# A two-helix minibinder for a Meloidogyne L-fucosyltransferase

A tryptophan, presenting its broad indole ring from a helix, is the landmark of this site on L-fucosyltransferase from the nematode Meloidogyne. Other aromatic, aliphatic and charged side chains surround it.

Target sequence: MGILAEIKKVDINDFYQIFQSPNSPLLIGIHARHGIDLTMHQRNQRYGHTVATSEYYKNAMEFFTKKIKNNLIIFLVISDNMSWAKRNIGGIEGSNKRIFIKYLNSGYREIDMAILAKCNHLIISTGTFSWWSAYLLQTKKNNSKIIYFGDWPKKGSLLERIVEKRDYFMPSWIPMK

The starting binder had 72 residues, arranged in two helices with short tails: MSLFDLSPDFRDFARRLSPFFAEQDKLYAEFLKWDEENEDPSEEDEEAMLRRFMEAQKELMRRMKEFFDSLQ

The two are predicted to dock like this:
Amino acid sequence: MGILAEIKKVDINDFYQIFQSPNSPLLIGIHARHGIDLTMHQRNQRYGHTVATSEYYKNAMEFFTKKIKNNLIIFLVISDNMSWAKRNIGGIEGSNKRIFIKYLNSGYREIDMAILAKCNHLIISTGTFSWWSAYLLQTKKNNSKIIYFGDWPKKGSLLERIVEKRDYFMPSWIPMK
Amino acid sequence: MSLFDLSPDFRDFARRLSPFFAEQDKLYAEFLKWDEENEDPSEEDEEAMLRRFMEAQKELMRRMKEFFDSLQ
């Protein structure tokens, strides 16, 4: 079974139709890494890996909803722990029905990254998938805004001693907690 | 641009991207194997392995960025 056959199983035509409509909504991708390897593996926590919190995602989403008043906004959530994402990423739409949250599972990292790279802006987690997705989006759309979790690596940790954050985060990206 | 910039065929993009994910998977698997085989490493051995992993990850990221830049 080639990767072509797996790509054809994912129908993303609805997203392309949305993009081509008059008054297209603003798409903001959210990558949420909250899998067992980050939350349960004791050594990763000791080295200084951190997990972006529900408060971080709320603050990052509000950054956009407060600045963008005249568009429909769709937040597209991609996660390795969709159960956590559905419980912890949401609840900001208020009485105005211009803000929507959609949770996507294509089943393929390549397709998920392509979807994120077609968004207007991106809110990322920690880890290589997040960093690669943000770089790809910004390569395609240099006016995109990238929000990243600023509390990685953990202060005082081994990772903080050996990592140079400039190697992972572009200067134009916006840290948030 | 009013329209989403459509990239070339998803098929070709995914085909070219997959080897980078495979390299990342292999790198992480090697790190996990070391971690499982070394329950109580010295601080020096632990730091050296983590440095080696992070340097390899940075090199892969640099190559990934070159690939993305070539798509312009």

All structures and outcomes here came from computation, and none was measured. Each step altered the reference, meaning the best design so far. Mutated positions belong to the binder, and the residues they contact belong to the target.

## Step 1: Y28T, M54L and Q57L

In the first helix, Y28 grazed the target's D37 and N44. In the second, M54 lay against L159 and Y168, and Q57 against T128.

The variant was predicted to bind far worse. T28 made no lasting contact, L54 moved to I162, and L57 stayed on T128. The binder's F20 and F21 both left the landmark tryptophan, W132, suggesting a disturbance that spread beyond the mutations.

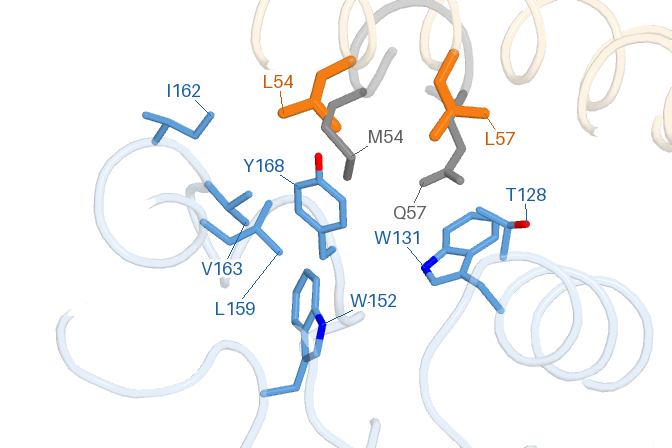
M54L and Q57L near T128, L159, I162 and Y168, with old side chains gray, new ones orange and target residues blue. Here and below, any dashes link polar atoms that lie close in one sampled model; the description keeps to bonds found in a majority of the models.

## Step 2: D25T, E47G and L50M

D25 and E47 formed salt bridges with the target's R109 and R161, and E47 also touched L158. L50 nestled among Y47, L158, L159 and I162.

These mutations were expected to hurt. M50 kept leucine's partners, but T25 offered R109 only a hydrogen bond and G47 hardly reached L158. Weaker pairing with R109, or glycine loosening the second helix, may have been responsible.

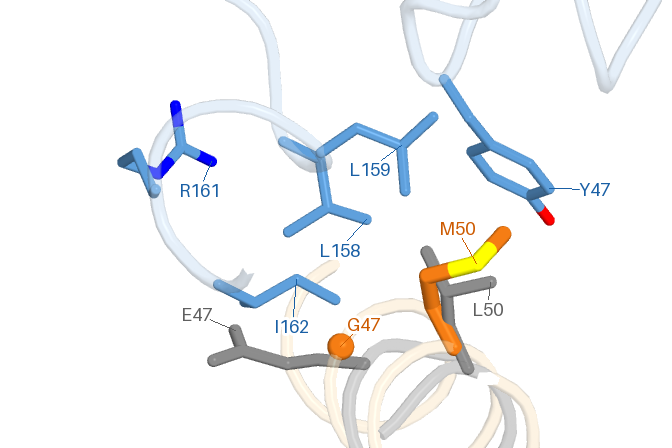
L50M and E47G beside Y47, L158, L159, R161 and I162.

## Step 3: F21Y, Y28F and E47P

F21 sat among the target's R109, E110, M113, F129 and W132. Y28 was peripheral, and E47 met L158 and R161.

Predicted binding was much worse. Y21 retained the same neighbors, F28 brushed M40, and P47 touched only L158. Proline lacks the amide hydrogen that a helix uses, making it a plausible culprit, although burying tyrosine's hydroxyl could also have been costly.

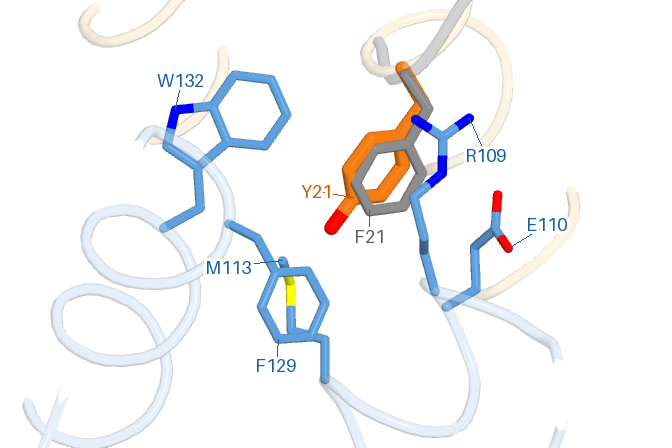
F21Y among R109, E110, M113, F129 and W132.

## Step 4: W34Y, L50Y and Q72T

W34 skimmed the target's R43 and Y47, and L50 occupied its hydrophobic patch. The terminal Q72 touched T139 and hydrogen-bonded to its backbone.

The changes were expected to hurt. Y34 lost contact and T72 lost the hydrogen bond. Y50 added a hydrogen bond to H49, but the binder's M54 and K58 left Y168, perhaps displaced by the larger ring.

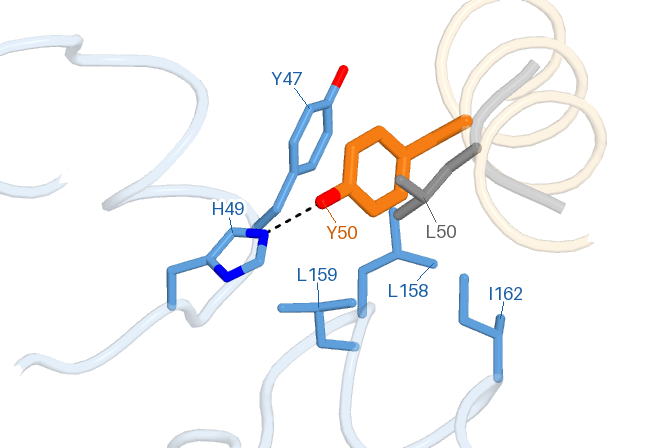
L50Y with Y47, H49, L158, L159 and I162.

## Step 5: Q24T, E47I, L50F and M64Y

Q24 rested on the target's T128 and M64 on W132, while E47 and L50 shared L158.

This design was predicted to bind much worse, and its pose shifted. T24 and Y64 had no stable partners. I47 touched L158 and I162, but F50 gave up L158 and L159. The new shapes apparently fitted poorly at both the leucine patch and the tryptophan.

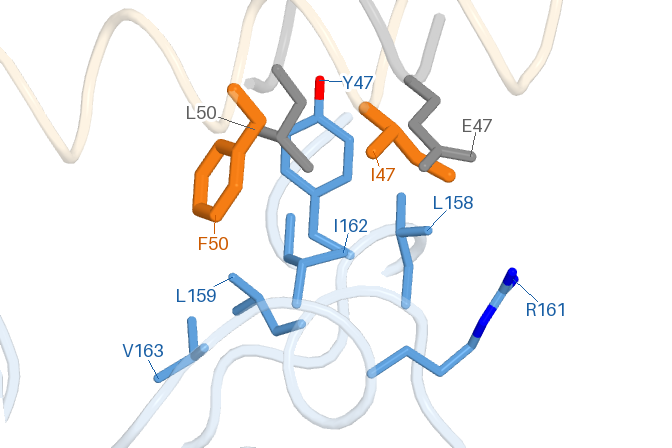
L50F and E47I near Y47, L158, L159, R161 and I162.

## Step 6: L6W, F21L and D35L

L6, in the N-terminal tail, had no steady partner. F21 lay beside the target's W132, and D35 formed a salt bridge with R43.

Predicted binding was about the same. L21 kept only R109 and E110, W6 found A114, K118 and K140, and L35 touched Y47. New packing may have offset the loss of the phenyl ring.

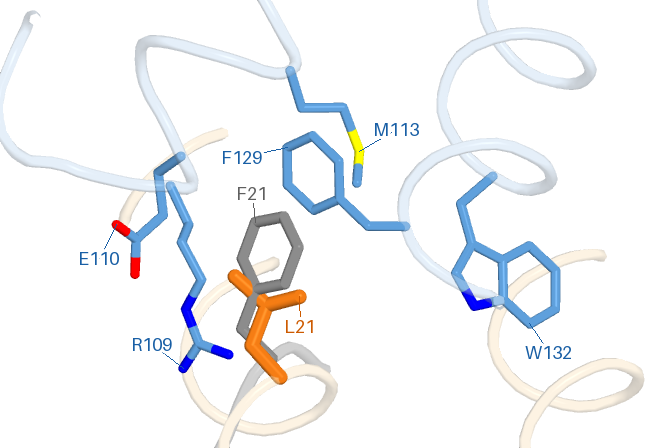
F21L beside R109, E110, M113, F129 and W132.

## Step 7: L17H, M64F and Q72S

L17 lay against the target's E110 and M113, M64 against W132, and Q72 against T139.

The result was predicted to bind worse. H17 moved to L136, F64 stayed on W132, and S72 detached. The binder's F68 and D69 also left Y135, so the end of the second helix may have been less well seated.

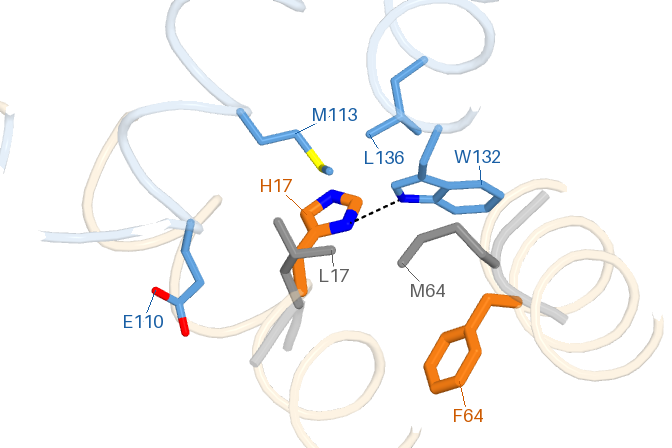
L17H and M64F with E110, M113, W132 and L136.

## Step 8: S7T, D35L and Q72N

S7 had no regular partner, D35 paired with the target's R43, and Q72 bonded to T139.

The set was expected neither to help nor to hurt. T7 stayed free, L35 lay against R43, and N72 just reached K140. Both the salt bridge and the terminal hydrogen bond seemed dispensable, though new contacts from the binder's Y28 and L32 to M40 may have compensated.

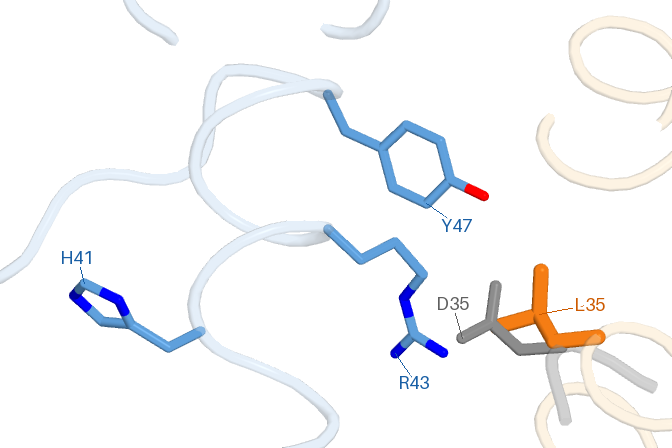
D35L near H41, R43 and Y47.

## Step 9: L6A, D25Q, M64Y and Q72D

L6 was unengaged, while D25, M64 and Q72 met the target's R109, W132 and T139, respectively.

Together the mutations were expected to hurt. A6 grazed I111, and Q25 and D72 lost contact. Y64 stayed on W132, but the pose shifted and the binder's F21 and L60 left that ring, possibly crowded out by the tyrosine.

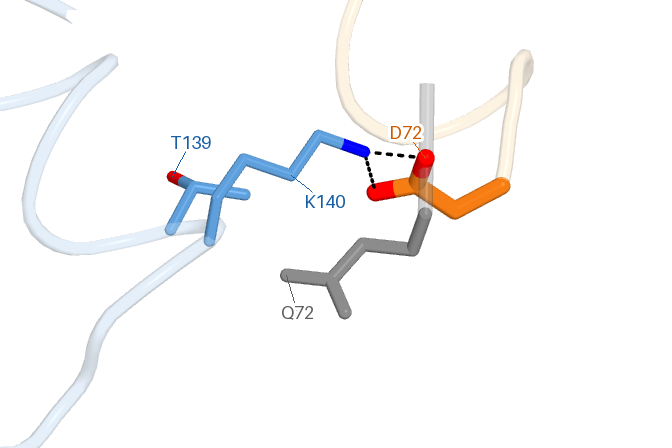
Q72D near T139 and K140.

## Step 10: L6W, D9E, R11E and D35L

L6, D9 and R11 all lacked steady partners, and D35 paired with the target's R43.

This variant was predicted to bind better and became the reference. W6 settled against I7, K8, I12 and I111. E11 touched the target's L4 and formed a salt bridge with K8, while E9 remained free. L35 lay on R43 and Y47, with a backbone hydrogen bond to R43.

L6W and D35L had appeared in a neutral combination in step 6. That hints at a role for the charge reversal facing K8, but the restored F21 and added E9 prevent a clean comparison.

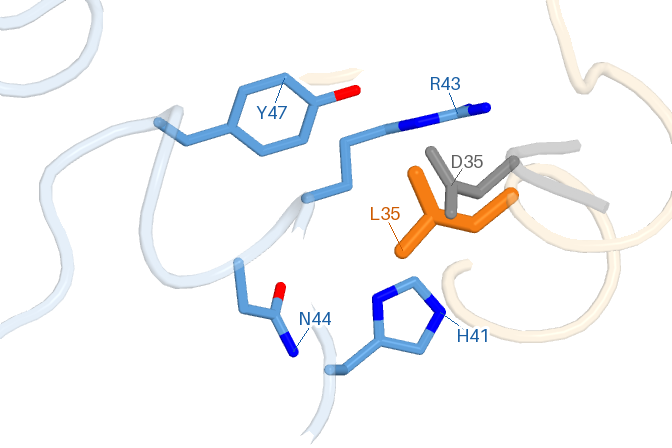
D35L with H41, R43, N44 and Y47.

## Step 11: S2D, D5K and Y28F

In the new reference, S2 was free, D5 grazed the target's Y16, and Y28 hydrogen-bonded to D37.

Little change in binding was predicted. D2 stayed free, K5 met Y16 with packing and a backbone hydrogen bond, and F28 moved to R43. The tyrosine hydroxyl seemed inessential.

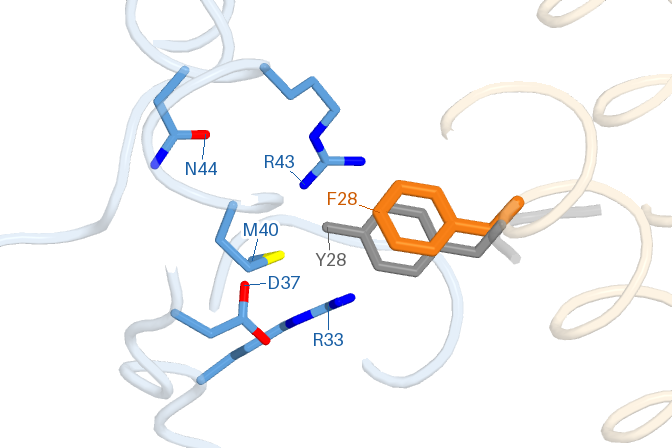
Y28F near D37, M40, R43 and N44.

## Step 12: L17K, K58M and F68Y

L17 touched the target's E110 and M113. K58 lay on D167 and Y168, forming a salt bridge with the former, and F68 spanned M113, W132, Y135 and L136.

Predicted binding held level despite a shifted pose. K17 added A114 and L136, M58 kept its packing, and Y68 retained only L136. Lysine's long carbon chain may have stood in for leucine.

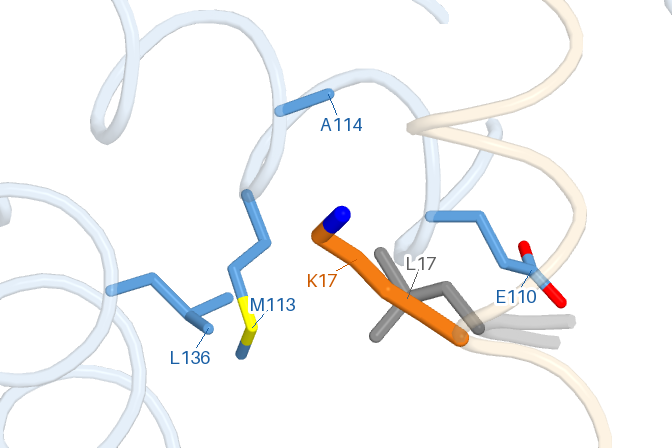
L17K among E110, M113, A114 and L136.

## Step 13: F31L, E39Y, M54F and K65Q

F31 touched the target's Y47, and the loop residue E39 made a backbone hydrogen bond with R43. M54 lay on L159 and Y168, and K65 on Y135.

The expected effect was neutral. L31 detached, Y39 only brushed R43, and Q65 kept Y135. F54 covered L159, I162 and V163, perhaps filling space that the shorter leucine of step 1 could not.

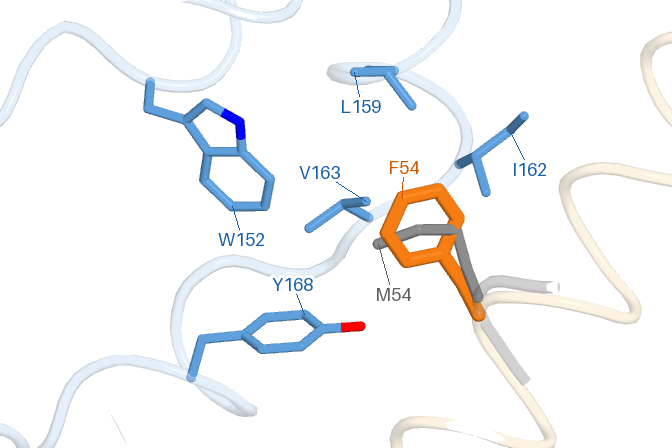
M54F with L159, I162, V163 and Y168.

## Step 14: Y28F, L50I, M61E and D69H

Y28 and D69 hydrogen-bonded to the target's D37 and Y135. L50 sat in its patch, and M61 touched W131 and Y168.

Worse binding was predicted, with a shifted pose. F28 disengaged, I50 lost L159, and H69 barely reached T139. E61 lay against W132, where shielding a carboxylate from water was probably unfavorable.

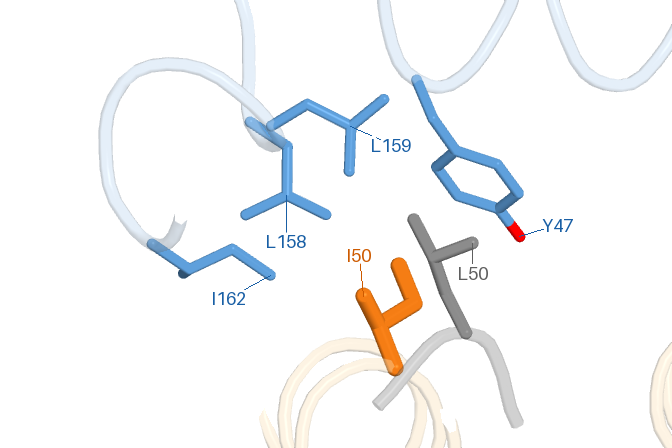
L50I beside Y47, L158, L159 and I162.

## Step 15: M1D, E46F and E47Q

M1 was free. E46 paired with the target's R43 and R46 and hydrogen-bonded to Y47, while E47 touched L158 and paired with R161.

The design was predicted to bind about as well as the reference. D1 grazed K118, F46 lay on Y47 and L158, and Q47 kept L158. These salt bridges appeared replaceable, so losing the one to R161 was unlikely to explain the earlier setbacks involving position 47.

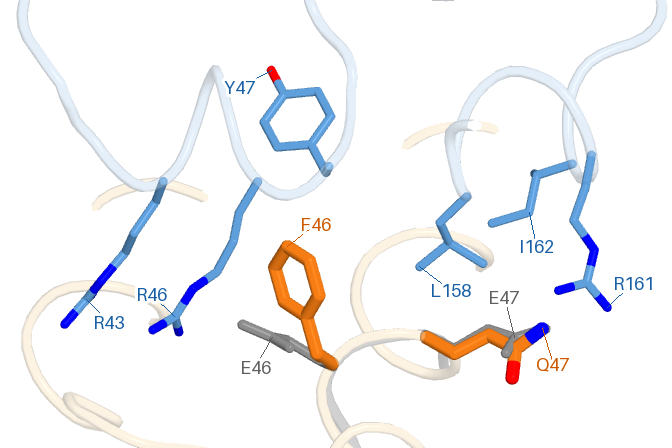
E46F and E47Q near R43, R46, Y47, L158 and R161.

## Step 16: Q57M, L60V and L71F

Q57 rested on the target's T128 and L60 on W132, while L71 just touched L136.

These mutations were expected to hurt badly. None of the new residues held a contact, the pose shifted, and the binder's E11 lost its salt bridge to K8. Valine, short and less suited to helices, may have undermined the packing around W132.

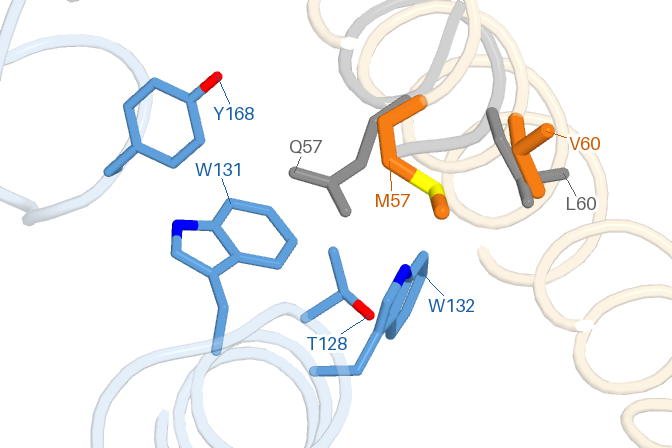
Q57M and L60V near T128, W131, W132 and Y168.

## Step 17: F4L, D5V and A14L

In the tail, F4 lay among the target's I12, Y16, F19, A114 and I115, with a backbone hydrogen bond to Y16, which D5 grazed. In the first helix, A14 touched E110.

The combination was expected to help and became the reference. The binder's L4 met Y16, F19, A114, I115 and K118, and V5 rested on Y16. L14 reached the target's L4, E110 and I111, while the binder's L3 gained A117 and K140. Better nonpolar coverage probably mattered, though no mutation was tested alone.

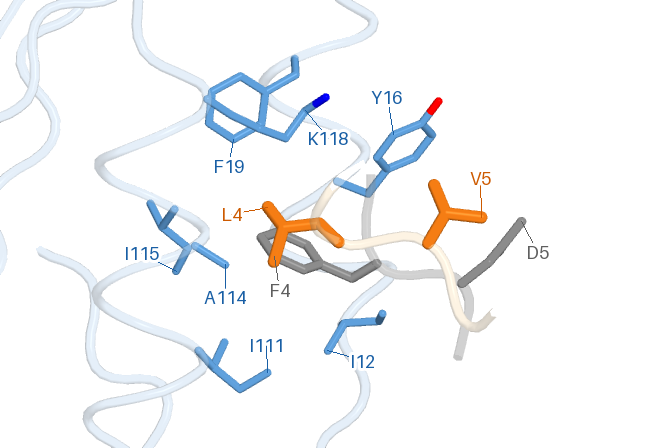
F4L and D5V with Y16, F19, A114, I115 and K118.

## Step 18: L4N, V5I, L35M and F68W

The binder's L4 occupied the hollow beside the target's F19, and V5 touched Y16. L35 lay on R43 and Y47, and F68 on W132, Y135 and L136.

The variant was predicted to bind far worse. N4 only brushed Y16, I5 detached, and the binder's L3 lost A114, A117 and K140. M35 added H41, while W68 traded W132 and Y135 for T139 and K140. A polar amide in the hydrophobic hollow likely released the tail, and the bulkier W68 may have added to the cost.

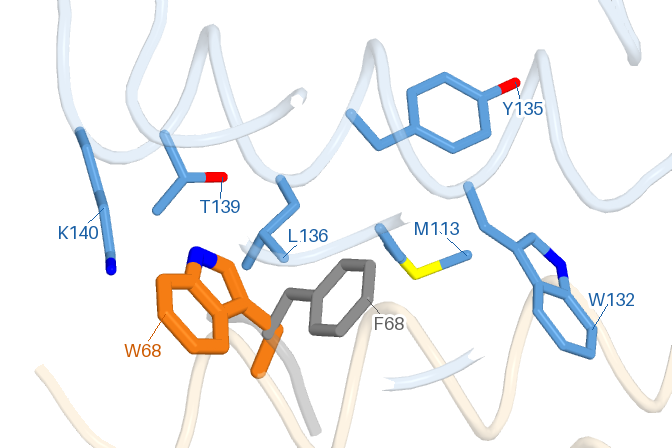
F68W near W132, Y135, L136, T139 and K140.

## What the target wants from a binder

The best design came from step 17 and was predicted to bind far better than the start, with a confidently modelled interface. It carried F4L, D5V, L6W, D9E, R11E, A14L and D35L.

Final sequence: MSLLVWSPEFEDFLRRLSPFFAEQDKLYAEFLKWLEENEDPSEEDEEAMLRRFMEAQKELMRRMKEFFDSLQ

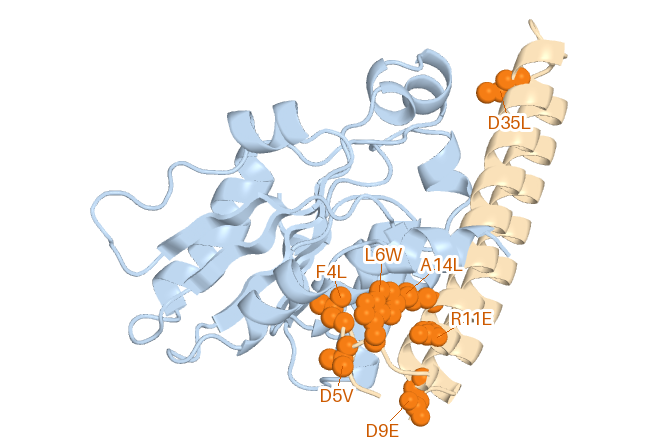
The final complex, with the target pale blue, the binder pale orange and side chains that differ from the start as orange spheres.

The predictions favored a hydrophobic collar around the target's W132, supplied by the binder's F20, F21, L60, M61, M64 and F68. They also favored keeping L50 against Y47, L158, L159 and I162, a sizeable nonpolar residue at 54, Q57 on T128, and D25 opposite R109. Every variant replacing residue 25, 50, 57 or 64 fared worse, although always with other mutations present.

The predicted gains came mostly with changes near the binder's N-terminus: leucine at 4 beside the target's F19 and I115, valine at 5 on Y16, tryptophan at 6 on I7 and I12, glutamate at 11 facing K8, and leucine at 14 on I111. Salt bridges from binder positions 35, 46, 47 and 58 appeared optional.

With the caution that mutations were tested in groups, the predictions argued against glycine or proline in the second helix, aromatic rings at 50 or 64, a shortened side chain at 60, a charge at 61, and a polar residue at 4.